The starting design is an antibody Fv set against an excisionase-family DNA binding domain-containing protein from Desulfopila aestuarii DSM 18488. Every structure and binding effect here is computed, not measured.

Target: MRSDYLEVSAVATRLNVSAHTVYRLIQRNKLESVNVGNKKAIRVLRSSLERFEENRKSQSLISVIY

Starting design: VH: EVQLVQSGAEVKKPGESLRISCKGSGYTFTDYEITWVRQMPGKGLEWMGRILPKYDSTNYSPSFQGHVTISADKSISTAYLQWSSLKASDTAMYYCARDANGEYFPLDYWGQGTLVTVSS VL: DIQMTQSPSSLSASVGDRVTITCRASQSINIALNWYQQKPGKAPKLLIYAASSLQSGVPSRFSGSGSGTDFTLTISSLQPEDFATYYCQQDYDLDYDTFGQGTKVEIK

This is the structural model for those sequences.
């Protein structure tokens, strides 16, 4: 079942980066997040992750021509 | 005015512990990362790692993972670099620097450096 | 792991000379390349970010160019205060930054 939100660890795995980098991307407004529950656990909006991935592809296309 | 002020020079012996500090002022400390950079005598700059104080999250260069601890105390706008057991090869100048938090992310402000000398 | 290689390792130049320093990345880093100046006994100072953007307060004789793997720092007319060591640094890698080994500019 697809969720609108992902855990930080799932985002880190998907992007092949450290969990620190996911927090870094949230801090820099490259990923959108919400706090959930009393512990204020951080979840990443799936739509923002998809936009981030698409923006990275667009920037790469300038340097790769088929 | 953005300033990063580091703790004073240290002379230590191998095996001793040490914590050096970097106090930020003139900006919102939790909005920016702090990076630590090593410079061995007569050598270039080496990226050691960074901390994001808002999330208490750290990332280390593979070369420094397990050798140092980076931490911060948000209540006093201070970042730390710490060794549990110093080696002679830790003799170096250590800088803290702030990662910019605008459109781009260079190291825009630097501390004055802390000289650490480790000798028998 | 992105390696940064500067060239030359050192150079000697006279006041008024045009100085060119290069930095090569082991893989494409787009424009994620910064330049720093360090004078003896001093902390590094940011000069150029995003390959070509001049940091506030830096003299216009400094300029940067390049994208991908090859980058250049140019000092159009060397001044006495420009004798220093210059470092490039990539911040393209999402996890780790890397500095070049440095280029020392000395008075001839």
């Amino acid at each position: 079942m697809r969720s609108d939100y992902l855990e930080v660890s799932a985002v880190a795995t998907r992007l092949n980066v450290s969990a620190h980098t996911v927090y870094r991307l949230i801090q820099r407004n490259k990923l959108e997040s919400v706090n959930v529950g009393n512990k204020k656990a951080i979840r990443v909006l799936r739509s923002s992750l998809e936009r981030f991935e698409e923006n990275r592809k667009s920037q790469s296309l300038i340097s790769v021509i088929y | 005015e953005v300033q990063l002020v580091q703790s004073g020079a240290e002379v230590k012996k191998p095996g001793e512990s040490l914590r050096i500090s970097c106090k930020g002022s003139g900006y919102t400390f939790t909005d920016y990362e702090i990076t630590w950079v090593r410079q061995m005598p007569g050598k270039g700059l080496e990226w050691m790692g960074r901390i994001l104080p808002k999330y208490d999250s750290t990332n280390y260069s593979p070369s420094f993972q397990g050798h140092v601890t980076i931490s911060a105390d948000k209540s006093i706008s201070t970042a730390y670099l710490q060794w549990s057991s110093l080696k002679a090869s830790d003799t170096a100048m250590y800088y803290c620097a702030r990662d910019a938090n605008g459109e781009y992310f260079p190291l825009d402000y630097w501390g004055q450096g802390t000289l650490v000398t480790v000798s028998s | 792991d992105i390696q940064m290689t500067q060239s030359p390792s050192s150079l000697s130049a006279s006041v008024g000379d045009r100085v060119t320093i290069t930095c090569r990345a082991s893989q494409s880093i787009n424009i994620a390349l910064n330049w720093y100046q360090q004078k003896p006994g001093k902390a590094p100072k940011l000069l150029i970010y995003a390959a070509s953007s001049l940091q506030s307060g830096v003299p216009s004789r400094f300029s940067g160019s390049g994208s991908g793997t090859d980058f250049t720092l140019t000092i159009s007319s060397l001044q006495p205060e420009d004798f220093a060591t210059y470092y490039c640094q990539q911040d393209y890698d999402l996890d780790y930054d890397t500095f070049g080994q440095g280029t020392k500019v000395e008075i001839k």

Binder residues are marked HC (heavy chain) or LC (light chain) and numbered sequentially along each chain. The heavy chain lies along a target helix bearing H20, Y23, R24, Q27 and R28, with HC E33 and HC D99 supplying salt bridges. LC L94 and LC D95 settle around target V17, S18 and T21. This design is our first reference.

Is it true that HC D31→T/HC R50→K/HC N101→V would impair recognition of the target? True, recognition is predicted to suffer. The threonine keeps a backbone hydrogen bond to target Q27, but the lysine stops packing against target R24 while leaving a positive charge beside it. The HC D99 salt bridge and backbone bonds from HC T30 and HC T58 also disappear, which may explain the decline.

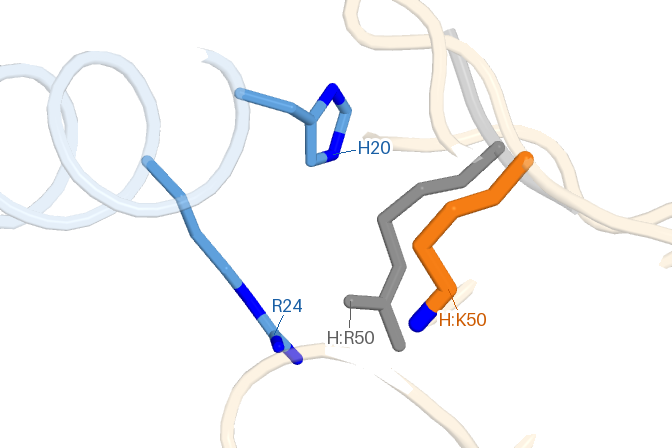
HC R50→K near target H20 and R24, with the old side chain gray, the new one orange and target residues blue. These views use one predicted model apiece and draw its polar contacts as dashes; some don't hold up in repeat predictions, and the text doesn't count them.

What happens to binding with HC S57→V/LC S53→K/LC Y96→P? It is predicted to deteriorate. The heavy-chain serine hydrogen-bonds to target H20, whereas valine only rests against H20 and Y23. HC E33 and HC T58 lose their bonds to that histidine too. Neither light-chain position holds a lasting contact, so the broken polar network is the likeliest cause.

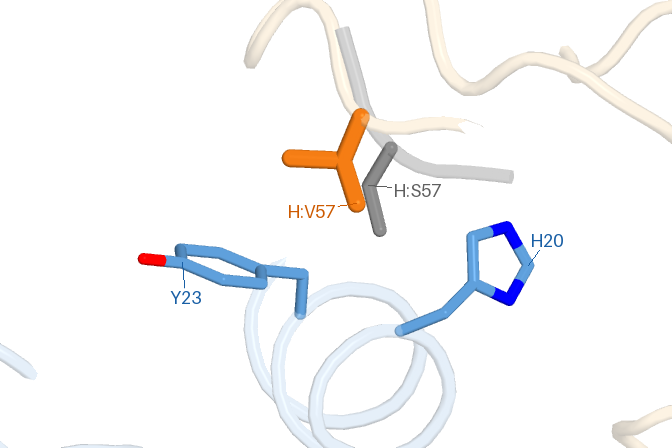
HC S57→V beside target H20 and Y23.

Does HC L52→F/HC D99→E/HC F105→P improve binding? No, the prediction is a large regression, and the variant cannot be placed reliably. In the reference, the leucine meets target Y23 and Q27, the aspartate pairs with R24, and the phenylalanine leans on R28. All change together, so none can be singled out.

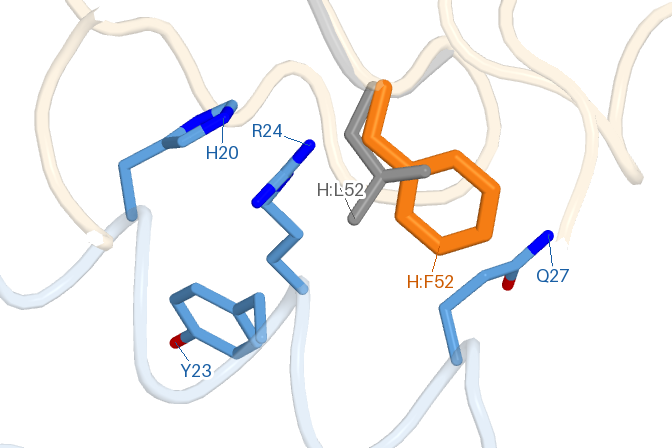
HC L52→F laid onto the reference pose, with target H20, Y23, R24 and Q27.

Is HC Y55→W/HC D99→Y worth pursuing? Not for binding, which is modelled as about unchanged. Tryptophan retains the contacts with target Y23 and I42 and adds Q27, while the new tyrosine gives up the salt bridge to target R24. Backbone bonds from HC T30 and HC A100 also go. Gains and losses may cancel.

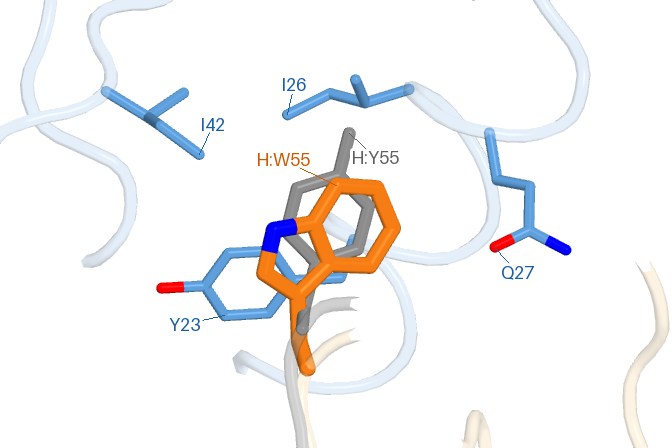
HC Y55→W among target Y23, I26, Q27 and I42.

If we want tighter binding, should we synthesize HC R50→Y/HC Y55→N/LC D95→E? No, it is expected to bind far worse, and no trustworthy pose emerges. Asparagine removes the ring that covers target Y23 and I42, and glutamate lengthens a side chain that bonds to target S18 and T21. Either could hurt, as could the new ring near target H20.

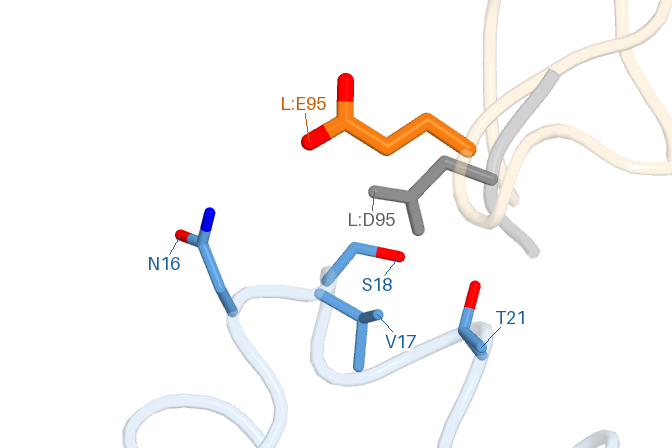
LC D95→E laid onto the reference pose, with target N16, V17, S18 and T21.

Would HC F105→V/LC D91→L impair recognition? No, recognition is predicted to improve, and this variant becomes the reference. Valine touches target R28 as phenylalanine does, and LC position 91 has no steady partner before or after. Elsewhere, LC L94 gains contact with target F52, while HC T30 loses its backbone bond. These contacts do not clearly explain the gain.

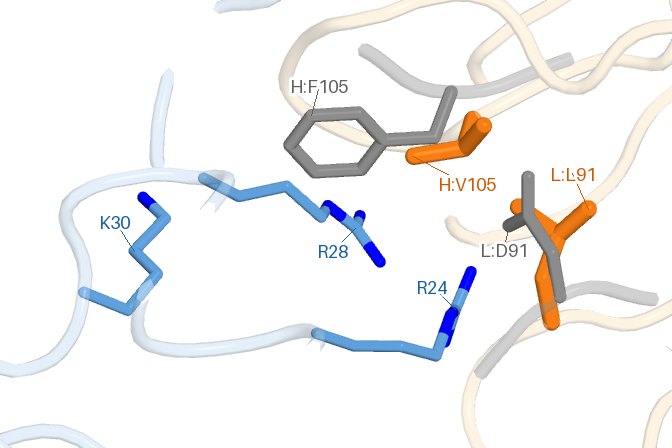
HC F105→V/LC D91→L with target R24, R28 and K30.

How does binding respond to HC T58→I/HC Y104→F/LC L94→S? It is predicted to fall sharply. The isoleucine preserves a backbone bond to target H20, and the phenylalanine picks up target I62. Serine, however, makes only backbone bonds, surrendering leucine's packing against target V17, F52 and R56. Losing that nonpolar cover probably outweighs the additions.

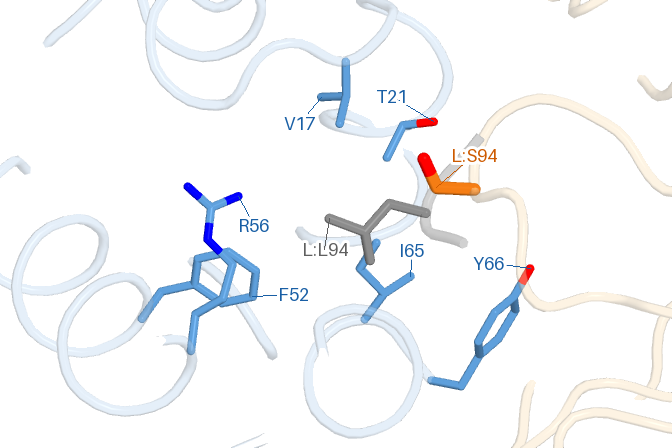
LC L94→S with target V17, T21, F52 and R56.

Does HC Y55→R/HC V105→T represent an improvement? No, computed binding is far worse, with no dependable placement. Arginine may be a poor substitute for an aromatic ring against target Y23 and I42, especially beside an already positive helix. Threonine also makes the contact site for target R28 more polar, so the cause remains uncertain.

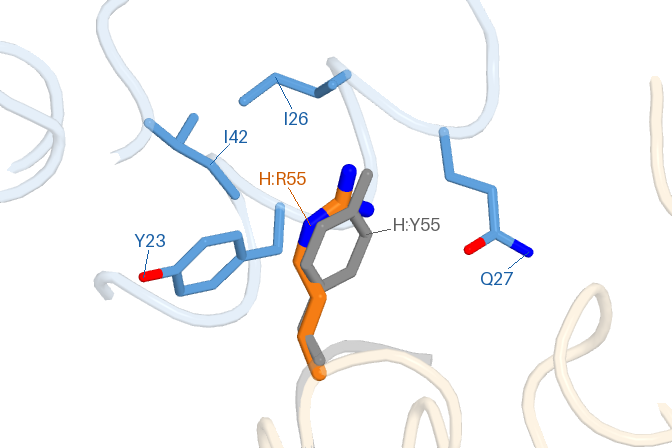
HC Y55→R laid onto the reference pose, with target Y23, I26, Q27 and I42.

Is LC S53→P/LC D95→N worth following up? No, it is predicted to bind worse. Asparagine reproduces aspartate's contacts with target V17, S18 and T21, and LC position 53 stays out of steady contact, so the contacts offer no explanation. The neutral amide may form weaker hydrogen bonds, or proline may strain its loop.

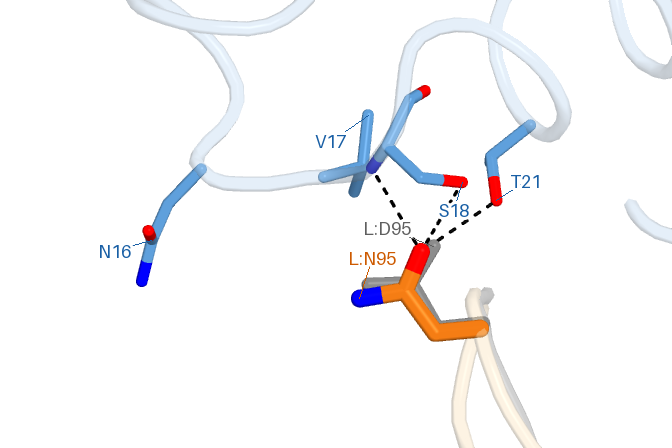
LC D95→N beside target N16, V17, S18 and T21.

Would HC Y32→R/HC Y104→H/LC I31→V be worth making for tighter binding? Probably not, since predicted binding looks level. HC position 32 only grazes target Q27 with either side chain, and the other positions make no persistent contact. In this pose they appear to be tolerant edge sites.

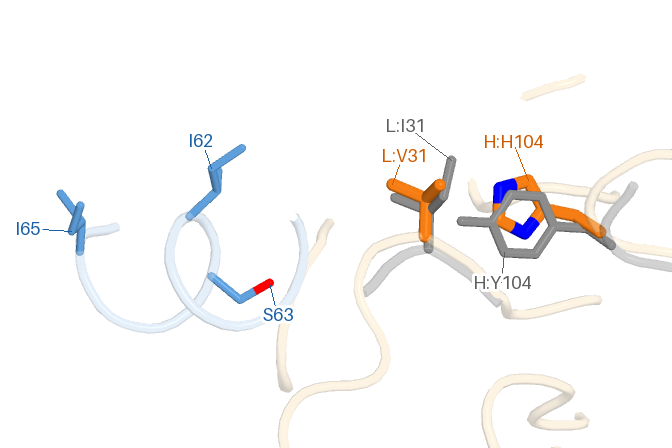
HC Y104→H/LC I31→V with target I62, S63 and I65.

Suppose someone claims that HC R50→D/HC P106→D/LC Y49→I impairs recognition. Is that true? No, modelled recognition improves, and this variant is the new reference. Arginine holds a positive charge close to target R24, whereas HC D50 forms a salt bridge with it and hydrogen-bonds to target H20. Turning repulsion into attraction is a plausible reason for the gain. Yet although HC D106 has no steady contact, LC I49 now meets target Y66 and LC N30 reaches target L61, so the credit may be shared.

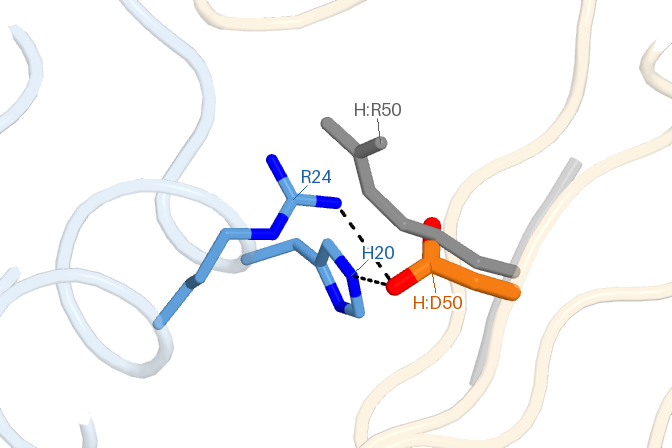
HC R50→D beside target H20 and R24.

What happens when the binder carries HC Y32→S/HC N101→L/HC E103→R? Binding is predicted to improve, and these swaps join the reference. The serine still only brushes target Q27, but leucine and arginine turn glancing approaches into packing against target Q27 and Y66, respectively. HC E33 regains its bond to target H20 while losing its salt bridge to R28. The closer packing may help, though several neighbouring contacts shift with it.

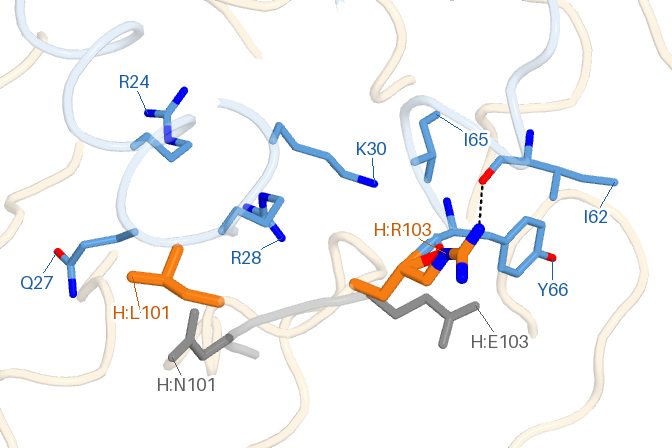
HC N101→L/HC E103→R with target residues including Q27, R28 and Y66.

Is HC E33→D/HC L52→Y/LC Y92→Q a step forward? No, predicted binding drops steeply, and the pose is unresolved. Aspartate may be too short to repeat glutamate's bonds to target H20 and R24. Tyrosine may crowd the space leucine fills among target H20, Y23 and R24, and glutamine removes a ring that rests on target L61.

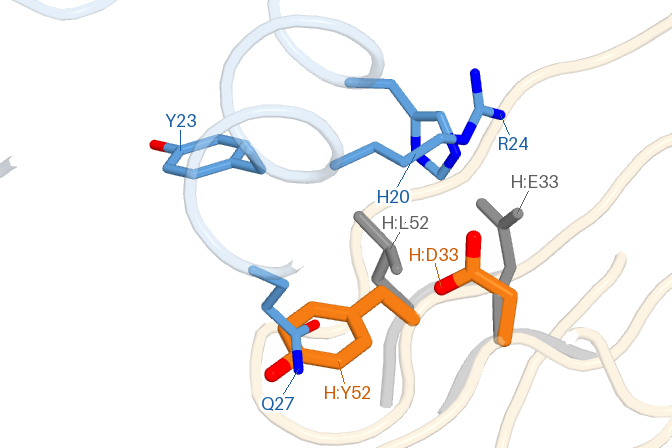
HC E33→D/HC L52→Y laid onto the reference pose, with target H20, Y23, R24 and Q27.

Does HC D50→R/HC L52→F/LC N30→S deserve pursuit? No, it is expected to bind much worse and finds no convincing position. Arginine puts a like charge back where aspartate pairs with target R24, and serine shortens a residue that engages target Q59 and L61. Every variant with an aromatic at HC position 52 fares very badly, suggesting a tight space, although each carries other swaps.

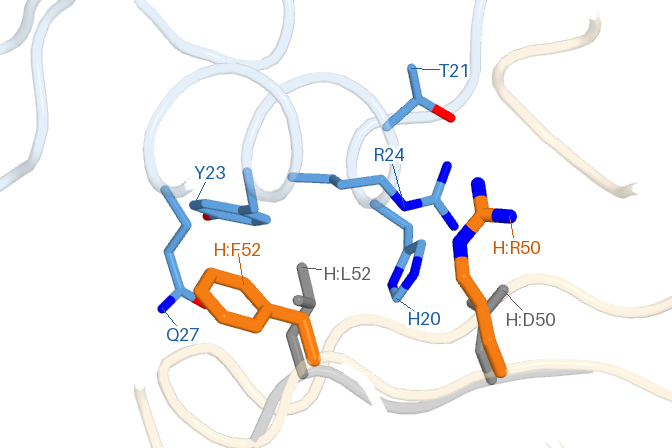
HC D50→R/HC L52→F laid onto the reference pose, with target H20, T21, Y23, R24 and Q27.

Is HC D56→S/LC D93→N worth synthesizing for a tighter grip? Probably not, as computed binding is about the same. Neither position engages the target steadily before or after. Removing these acids seems to cost little, suggesting that negative charge matters mainly where it has a partner.

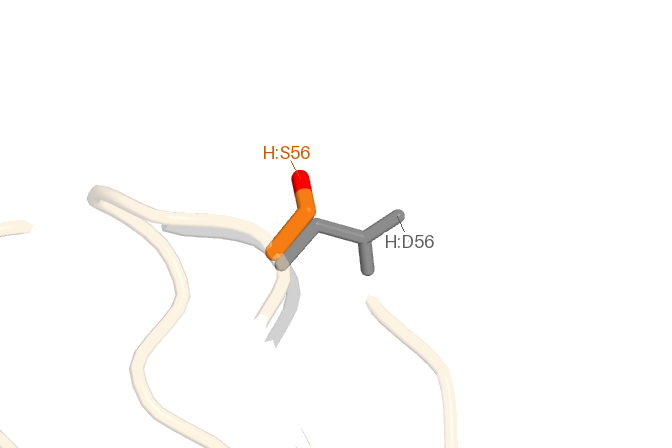
HC D56→S, with no target residue near enough to be drawn.

The best design therefore carries HC Y32→S/R50→D/N101→L/E103→R/F105→V/P106→D and LC Y49→I/D91→L. It is predicted to bind far better than the start, with moderate confidence in the modelled interface.

Final design: VH: EVQLVQSGAEVKKPGESLRISCKGSGYTFTDSEITWVRQMPGKGLEWMGDILPKYDSTNYSPSFQGHVTISADKSISTAYLQWSSLKASDTAMYYCARDALGRYVDLDYWGQGTLVTVSS VL: DIQMTQSPSSLSASVGDRVTITCRASQSINIALNWYQQKPGKAPKLLIIAASSLQSGVPSRFSGSGSGTDFTLTISSLQPEDFATYYCQQLYDLDYDTFGQGTKVEIK

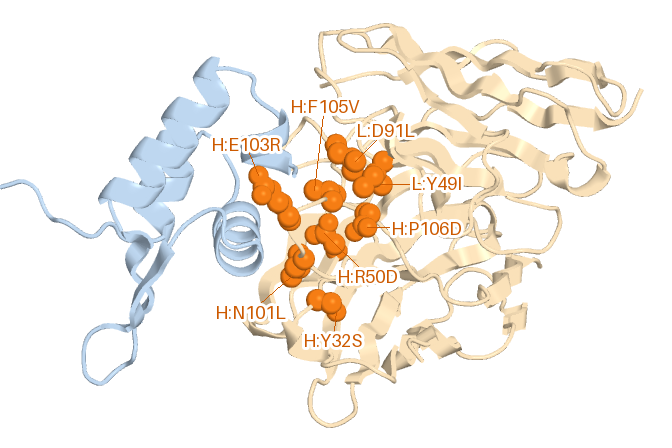
The whole final complex, with the target pale blue, the binder pale orange and side chains that differ from the start as orange spheres.

So what does this target want? The predictions favor acidic side chains facing its arginines, with HC E33 and HC D50 at target R24 and HC D99 at target R28. They favor hydrogen-bonding partners around target H20, including the small, polar HC S57. Along the same helix, they favor leucine at HC position 52, an aromatic at HC position 55 over target Y23 and I42, and HC L101 against target Q27.

On the light-chain side, they favor nonpolar LC L94 against target V17, F52 and R56, with LC D95 bonding to target S18 and T21. The interface extends to target L61 through LC N30 and LC Y92, and to target Y66 through HC R103 and HC Y104.

They argue against positive charge at HC position 50, rings at HC position 52, loss of the ring at HC position 55, a nonpolar residue at HC position 57, and a small polar residue at LC position 94. Even close substitutes for HC E33 or LC D95 look risky. Because every variant combines swaps, each of these preferences remains an inference.